# Tuning a minibinder against methyltransferase G

A tryptophan on a target helix is the landmark of this binding site, which also includes loops rich in polar and charged residues. The target is ribosomal RNA small subunit methyltransferase G from Psychromonas ingrahamii. A 72-residue minibinder meets it with helix 2, helix 3 and the loop between them. All structures and outcomes here are computed, with nothing measured in a lab.

Target sequence: MSLLENLQKLIDQTSLEVTDQQKQQLVQLVELLNKWNKAYNLTSVRDPEQMLVKHIMDSIVVSPYLIGERFIDVGTGPGLPGLPLAILNPDKQFVLLDSLGKRLRFIRQALLELGLKNVTAVQSRVEEYQPEHKFDVVLSRAFASLHDMLYWCKHLPHEEGHFLALKGQFPAQEIKELDKEFEFVESISLQVPTLEGERCLVKIKRI

Starting binder: QERISEADIYEQIAERLSEDQQRDVIEEIREYRYRRRRGMMSEEQAQERADIILGQVEDPSFRRELRRFLDQ

Backbone model:
């Protein structure tokens, strides 16, 4: 079964609407990641079929919950979840931020090969990054806690913007302990085809 | 409990890897430790990053020592 056929099977288990071009771009991303991974160790996931589940589907199930126009993916690594989300959302703008140069070189090559025009790759540590234009949404799965995410990222969204934290388990205790300047808005349970375990999005805004 | 020295780790890397591989692995280790100390890695990412770093060294004894170092 081809990567494209397997991707279609996975998408069919969701309510996501993905065009044929977008499916081809997602497969091309997996192929590029697999090729680069042999020399550069970008991910511990070695099987491109598993990359469809653990990287692609785990990213794109987030897509329906993206509200706004300008997004930053902090600690994006080899562009996850940022690249799959940018493929599905060509009318939204994404900044993909990571501090490791090898990660950024991969992302920039992926942008060229996939023809993506809505992504900017930035090599920086988050605390050193001073964007010219603040974001509607700060996305990340890169932090140990909501407190850490908010602490390091609070300069990134504009006043009406929000944070989306990609979490495994619902972080009930962390939500109770939010600093007074932040407000829990909602949690969304995510279903990732074939992937075992819990996934959720946690939306937080400044008060 | 005895802490493993960063200098000892980098010396062992220099003995085992080519210059290009050394630079890459040392950058990965430094960034891993920087992020971990500051809460800039989820548990899942920390495990994945550690696995990637450890997979670049072949000697089992050094790999175990490097793992302990990353966990410091």
């Amino acid at each position: 079964m081809s990567l494209l056929e397997n991707l279609q099977k996975l998408i069919d288990q969701t309510s996501l609407e993905v065009t044929d071009q977008q499916k081809q771009q997602l497969v091309q991303l997996v192929e590029l990641l697999n090729k680069w991974n042999k020399a550069y160790n970008l991910t511990s996931v070695r099987d491109p079929e598993q990359m469809l589940v653990k990287h692609i589907m785990d990213s794109i199930v987030v897509s329906p919950y993206l509200i706004g126009e300008r997004f930053i993916d902090v600690g994006t690594g080899p562009g996850l979840p940022g690249l799959p989300l940018a493929i599905l959302n060509p009318d939204k703008q994404f900044v993909l931020l990571d501090s490791l140069g090898k990660r950024l070189r991969f992302i920039r090559q992926a942008l060229l090969e996939l023809g993506l025009k809505n992504v900017t790759a930035v090599q920086s540590r988050v605390e050193e990054y001073q964007p010219e234009h603040k974001f509607d949404v700060v996305l990340s799965r890169a932090f140990a806690s909501l407190h850490d995410m908010l602490y390091w990222c609070k300069h990134l969204p504009h006043e009406e913007g929000h944070f989306l934290a990609l979490k495994g388990q619902f972080p009930a205790q962390e939500i109770k302990e939010l600093d007074k300047e932040f407000e829990f808005v909602e949690s969304i349970s995510l279903q990732v085809p074939t992937l075992e375990g819990e996934r959720c999005l946690v939306k937080i805004k400044r008060i | 409990q005895e802490r493993i020295s960063e200098a000892d780790i980098y010396e062992q890397i220099a003995e085992r890897l080519s210059e290009d591989q050394q630079r890459d692995v040392i950058e990965e280790i430094r960034e891993y430790r920087y992020r971990r100390r500051r809460g800039m890695m989820s548990e899942e990412q920390a495990q994945e990053r550690a696995d990637i770093i450890l997979g670049q060294v072949e000697d089992p004894s050094f790999r175990r020592e490097l793992r302990r170092f990353l966990d410091q």

Each mutant is made from, and compared with, the running best, initially the starting binder. Replacements are always in the binder.

## 1. E44W

Problem: Should E44W go into the affinity-maturation round?

Solution: No; it slightly undermines predicted binding. In helix 3, E44 forms a salt bridge with target R199. Tryptophan only grazes target G168 and R199, probably too little to repay the lost charge pair.

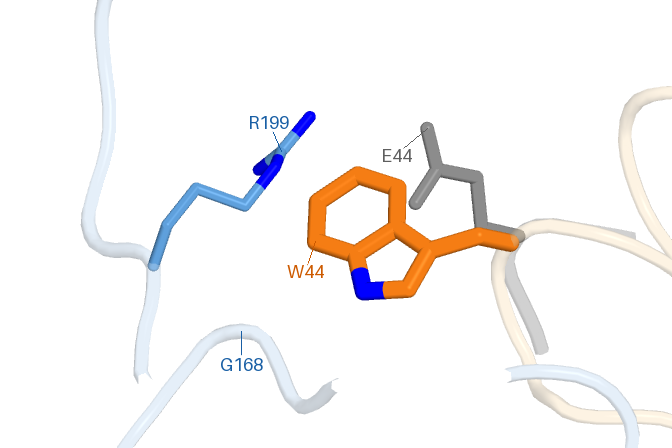
E44W beside target G168 and R199, with the old side chain gray, the new one orange and target residues blue. In every panel, a dashed line is a polar contact in that particular model; some don't hold up in repeat predictions, and the text doesn't count them.

## 2. E31D+M40Q+I52V

Problem: If we make E31D+M40Q+I52V, do we lose affinity?

Solution: No, predicted affinity rises, and this becomes the running best. Loop residue Q40 keeps methionine's contacts with target F143 and W152 and adds a hydrogen bond to E127. The shorter D31 (helix 2) retains target S99, L100 and R125, while V52 (helix 3) retains target N41, T43 and S44. The new bond may help, but no replacement is isolated.

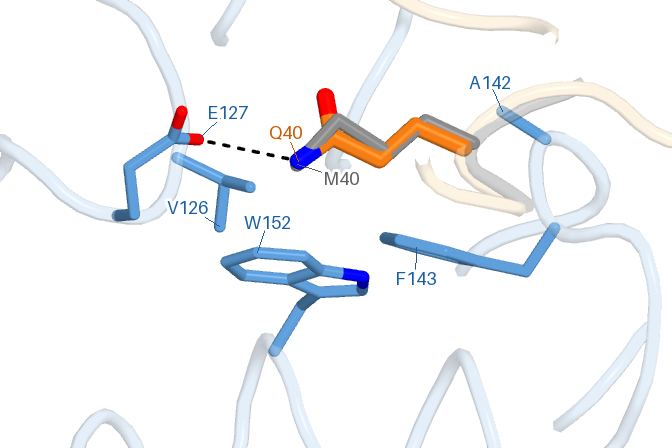
M40Q among target E127, F143 and W152.

## 3. D24W+S42F+Q45W

Problem: Is the effect of D24W+S42F+Q45W on affinity positive, negative, or null?

Solution: Strongly negative, by prediction. In helix 2, W24 forfeits a salt bridge to target K102. In the loop, F42 gains packing but loses serine's hydrogen bond to the target R141 backbone. Position 45 (helix 3) shifts from target A142 to R141. Added bulk apparently cannot replace the polar bonds.

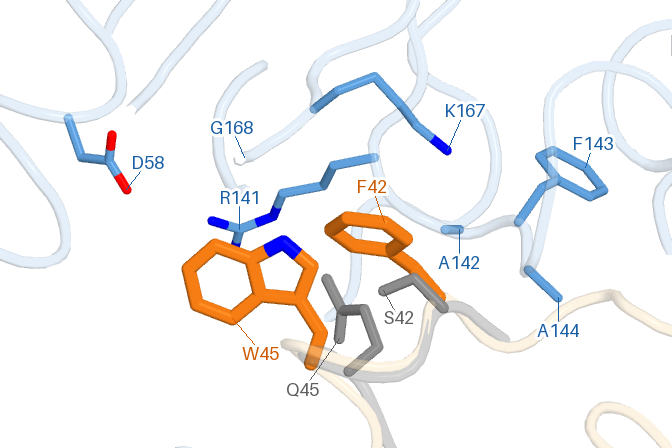
S42F+Q45W near target R141, A142, F143 and K167.

## 4. D24W+D51Q+V52S

Problem: Does D24W+D51Q+V52S sacrifice binding strength?

Solution: Yes, much of the predicted strength goes. The binder docks differently: positions 24 and 52 leave target K102 and the N41 loop, respectively, and both land against target W152. Position 51 loses its faint contact with target S44.

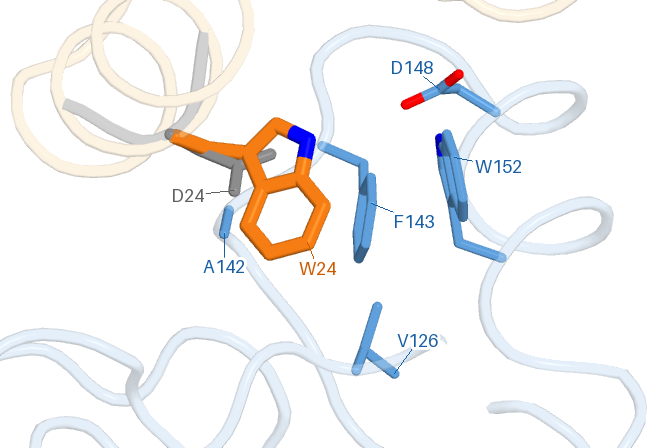
D24W near target V126, F143 and W152, with the old binder overlaid on the new pose.

## 5. D31I+M41W+E44Y

Problem: Does D31I+M41W+E44Y belong in affinity maturation?

Solution: No; predicted binding suffers badly, and the binder cannot be placed reliably. The acids that pair with target R125 and R199 are removed, and a large ring enters the loop beside target A142. Any of these could contribute.

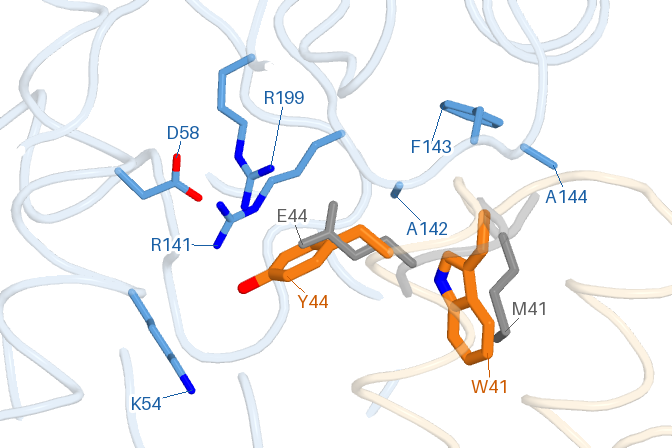
M41W+E44Y with target A142, F143 and R199.

## 6. R35Y+R38F+S42W

Problem: If we make R35Y+R38F+S42W, does affinity drop?

Solution: Yes, predicted affinity falls steeply, leaving no trustworthy pose. In the running best, R35 bonds to target D98 and S99, R38 lies against target W152, and S42 bonds to the target R141 backbone. Aromatic rings may suit this largely polar network poorly.

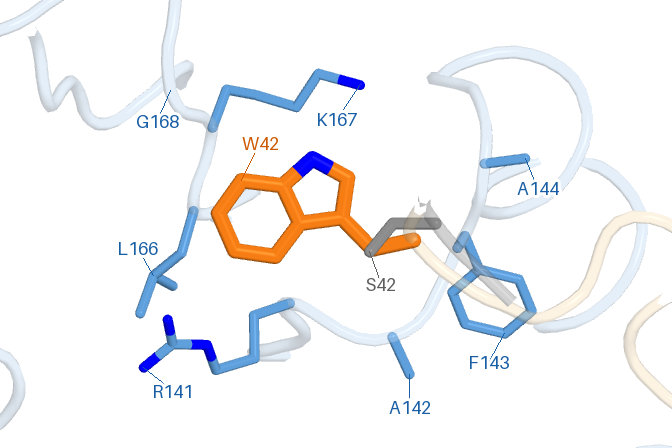
S42W with target R141, A142 and K167.

## 7. Q40F

Problem: Is Q40F positive, negative, or null for affinity?

Solution: Strongly negative in the prediction. Phenylalanine still contacts target F143 and W152 but cannot hydrogen-bond to E127. Binder D31 also loses its salt bridge to target R125, and binder R38 its packing against W152. Since the starting methionine also lacks the E127 bond, the rigid ring may be disturbing its neighbours.

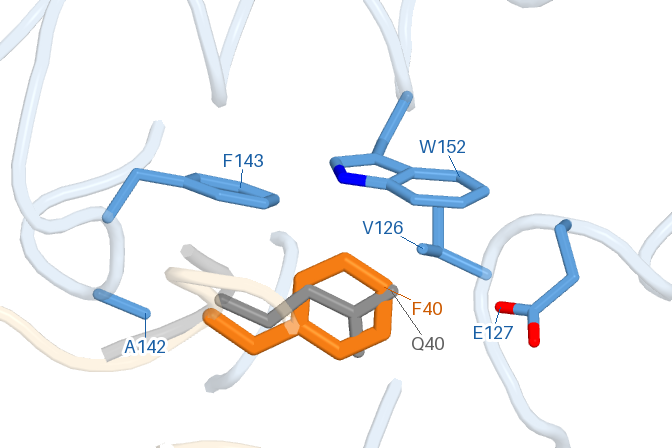
Q40F among target V126, E127, F143 and W152.

## 8. G39Y

Problem: Does G39Y cost binding strength?

Solution: Yes, modelled strength declines. Tyrosine keeps the main-chain hydrogen bond with target A144 and adds packing against A144 and D148, so the contacts do not explain the loss. The loop may need glycine's backbone freedom.

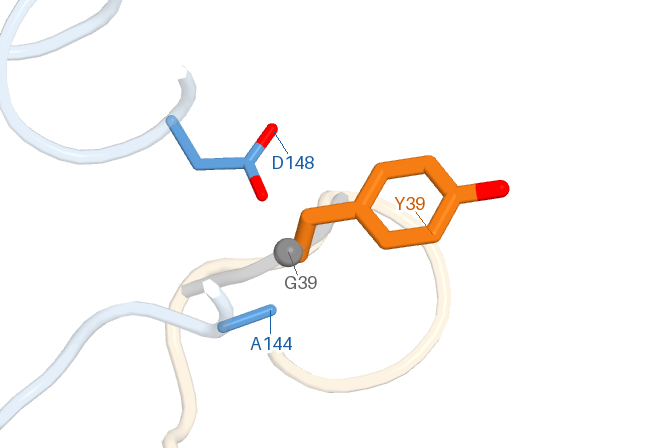
G39Y beside target A144 and D148.

## 9. D24M

Problem: Should D24M join the affinity-maturation round?

Solution: Optional; predicted binding is about the same, and the running best keeps D24. Methionine trades the salt bridge with target K102 for contact with target Y40, suggesting that this bridge is dispensable.

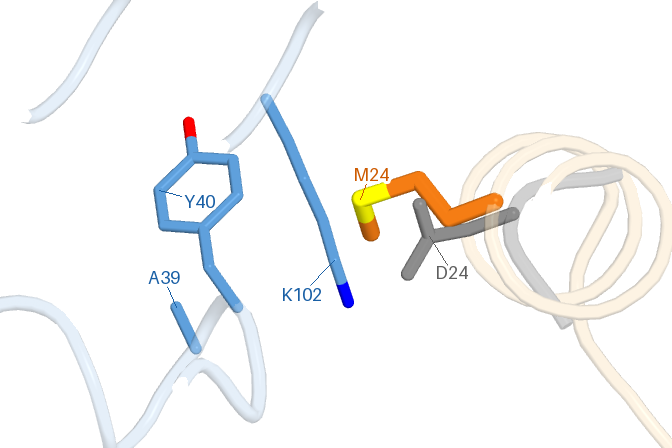
D24M near target A39, Y40 and K102.

## 10. E48I

Problem: If we make E48I, do we lose affinity?

Solution: Yes, expected affinity falls sharply, and the docking becomes uncertain. E48, in helix 3, only brushes target S44 in the running best, so its contacts cannot account for so large an effect.

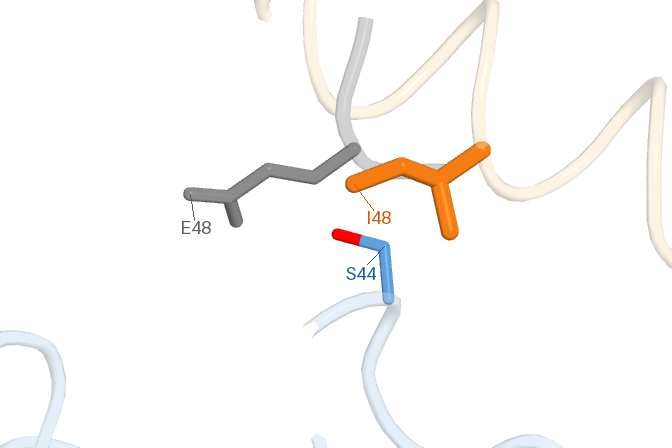
E48I beside target S44.

## 11. M41F+S42D+Q45Y

Problem: Is the affinity effect of M41F+S42D+Q45Y positive, negative, or null?

Solution: Very negative, as computed. F41 keeps its main-chain bond to target A142 and adds one to A144, while Y45 still rests against A142. D42, however, loses serine's bond to the target R141 backbone. Aspartate lacks a hydroxyl donor, which may matter, though the rings could share the blame.

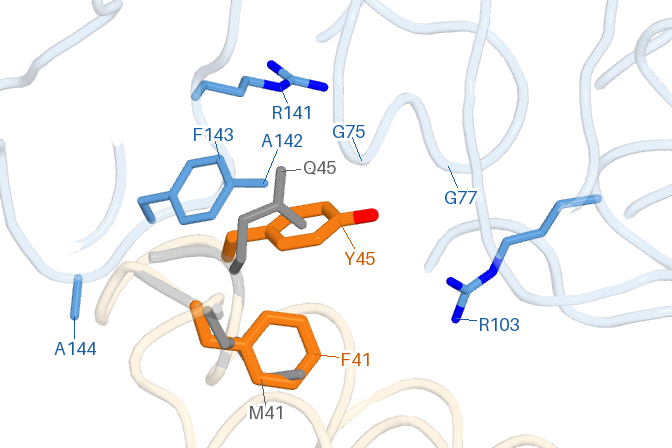
M41F+Q45Y near target G75, A142 and A144.

## 12. E28Q+G39T+D51T

Problem: Does E28Q+G39T+D51T sacrifice binding strength?

Solution: Yes, predicted strength drops greatly, and no dependable pose emerges. E28Q removes the helix 2 charge that pairs with target K102, G39T puts a branched residue beside target A144, and D51T alters a marginal contact. Their effects cannot be separated.

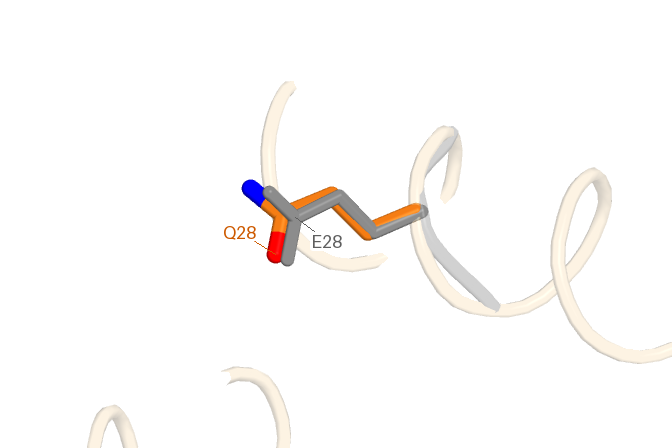
E28Q, with the old binder overlaid on the new pose and no target residue near enough to draw.

## 13. D31E+Y34D+S42L

Problem: Should D31E+Y34D+S42L enter affinity maturation?

Solution: No; modelled binding is far weaker, with the placement unresolved. In helix 2, Y34 lies against target R125 and hydrogen-bonds to target E127, which an aspartate might repel. Leucine removes the S42 hydroxyl, while D31E merely restores the starting residue.

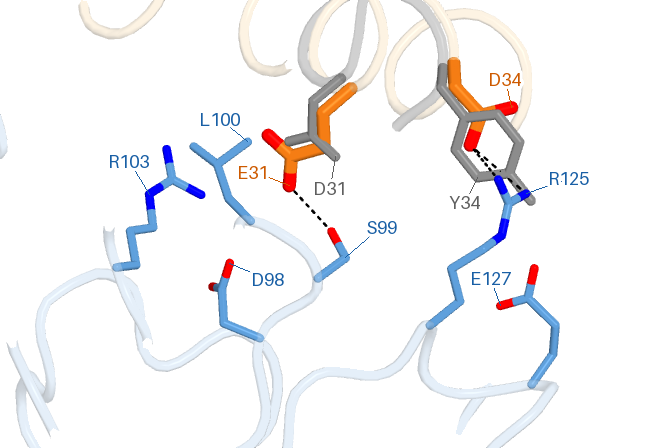
D31E+Y34D with target S99, R125 and E127.

## 14. D31E+V52R+Q56K

Problem: If we make D31E+V52R+Q56K, is affinity lost?

Solution: Yes, a large loss is predicted, and the new contacts cannot be trusted. Binder V52 and Q56 normally nestle against the target loop around N41. Long, positive side chains may fit badly there, particularly with target K102 and R103 in the vicinity.

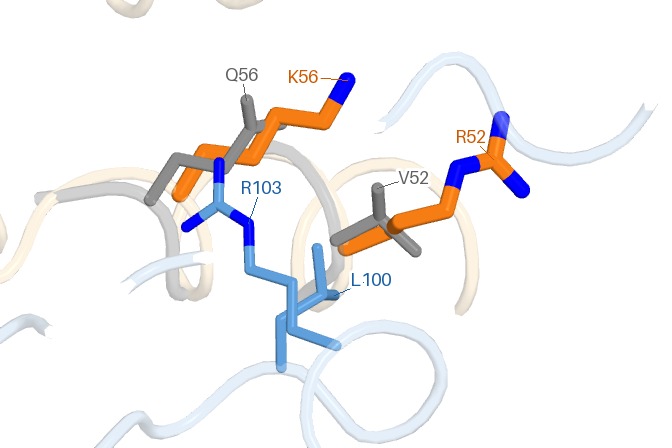
V52R+Q56K with target L100 and R103, the old binder overlaid on the new pose.

## 15. R38F

Problem: Is the effect of R38F on affinity positive, negative, or null?

Solution: Negative, by prediction. At the end of helix 2, either residue leans on target W152 and hydrogen-bonds to it through the binder's backbone. The contacts leave the preference for arginine unexplained.

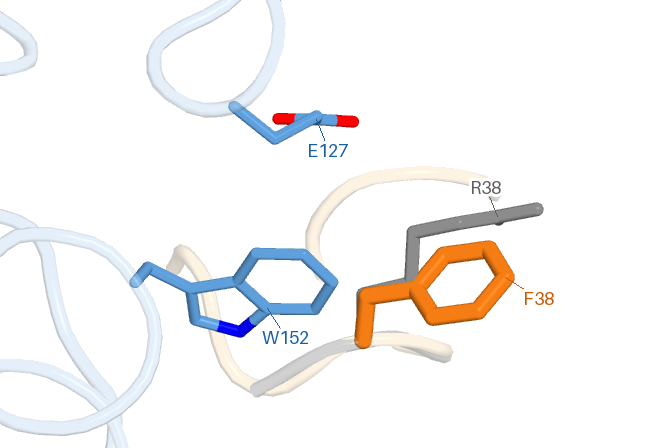
R38F beside target E127 and W152.

## 16. R49N

Problem: Does R49N sacrifice binding strength?

Solution: No, predicted strength improves, and this becomes the running best. In helix 3, R49 holds a positive charge near target R103, whereas neutral asparagine hydrogen-bonds to it, probably turning repulsion into attraction. Binder S42 and E48 gain hydrogen bonds to target A142 and S44, respectively, although binder R35 loses its salt bridge to target D98.

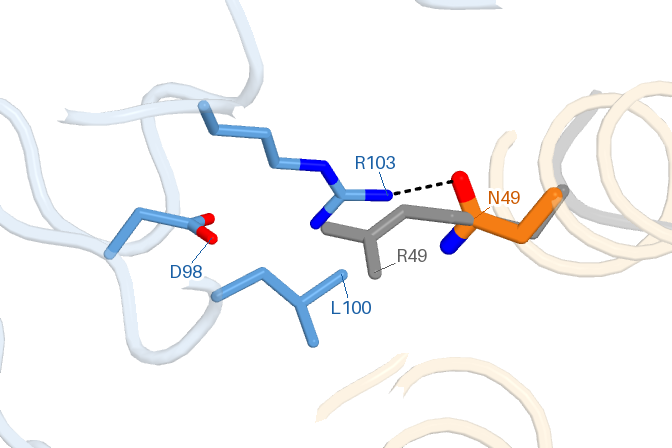
R49N near target D98, L100 and R103.

## 17. Q40W+E48T+V52S

Problem: Should Q40W+E48T+V52S go into the affinity-maturation round?

Solution: No; it severely undermines predicted binding. W40 contacts target F143, D148 and W152 but loses the bond to E127. T48 gives up hydrogen bonds to target T43 and S44, and S52 only skims target N41 and K102. Both may be too small to hold the target's N41 loop.

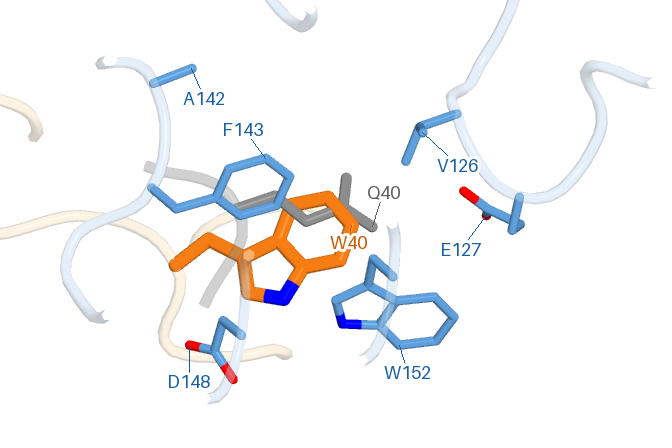
Q40W among target E127, F143, D148 and W152.

## 18. Y34N+V52N+Q56Y

Problem: If we make Y34N+V52N+Q56Y, do we lose affinity?

Solution: Yes, computed affinity falls a long way. N52 and Y56 gain hydrogen bonds to the target backbone around N41. But N34 loses the bond to target E127 and scarcely reaches R125, while binder D31 and E48 lose bonds to target R125 and S44, respectively. The gains apparently fail to offset the losses.

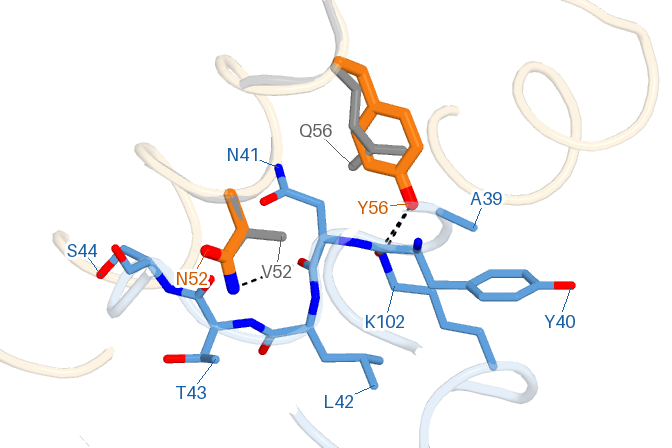
V52N+Q56Y near target Y40, N41, S44 and K102.

## 19. Y10I+R35K+D51E

Problem: Is Y10I+R35K+D51E positive, negative, or null for affinity?

Solution: Slightly positive in the prediction, making this the running best. K35 recovers the salt bridge to target D98 and hydrogen-bonds to S99, though it stays near the target's positive R103. Position 10 (helix 1) still makes no lasting contact, and position 51 still just brushes target S44. Lysine is a plausible contributor, but is not tested alone.

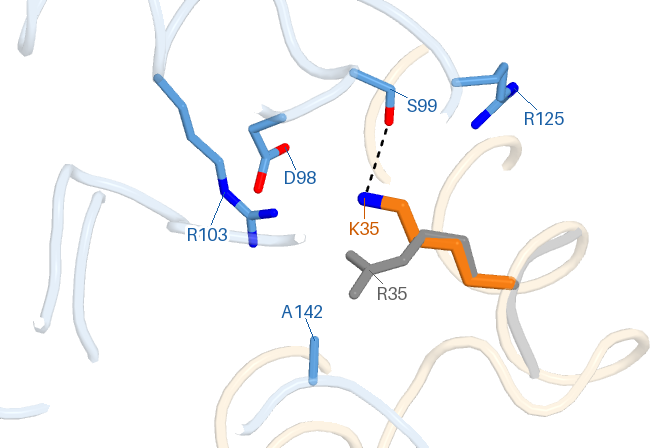
R35K near target D98, S99 and R103.

## What the target wants

The overall best design carries Y10I+E31D+R35K+M40Q+R49N+D51E+I52V. It is predicted to bind far better than the start, through a confidently modelled interface.

Final binder: QERISEADIIEQIAERLSEDQQRDVIEEIRDYRYKRRRGQMSEEQAQENAEVILGQVEDPSFRRELRRFLDQ

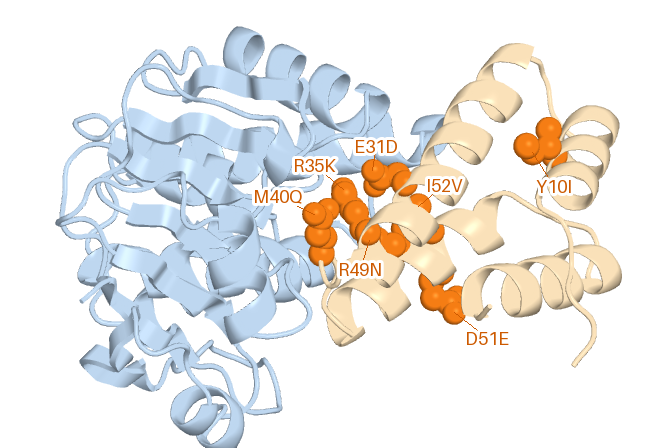
The whole final complex, with the target pale blue, the binder pale orange and side chains that differ from the start as orange spheres.

Along binder helix 2, the predictions favor complementary charges: acids at 28 and 31 for target K102 and R125, and a base at 35 for target D98. They also favor tyrosine at 34 for target R125 and E127, and arginine over phenylalanine at 38 against target W152. Position 24 tolerates methionine.

In the binder loop, which bonds to the target backbone from R141 to A144, they favor glycine at 39, glutamine at 40 and serine at 42. Along helix 3, they favor glutamate at 44 for target R199 and at 48 for target T43 and S44, neutral asparagine at 49 facing target R103, and a compact hydrophobic residue at 52. The preferences at 28, 31, 34, 35, 42 and 52 rest on combined replacements and are less certain.

The predictions disfavor a positive charge at 49, the loss of glutamate at 48, and aromatic replacements in or beside the binder loop, however inviting target F143 and W152 look.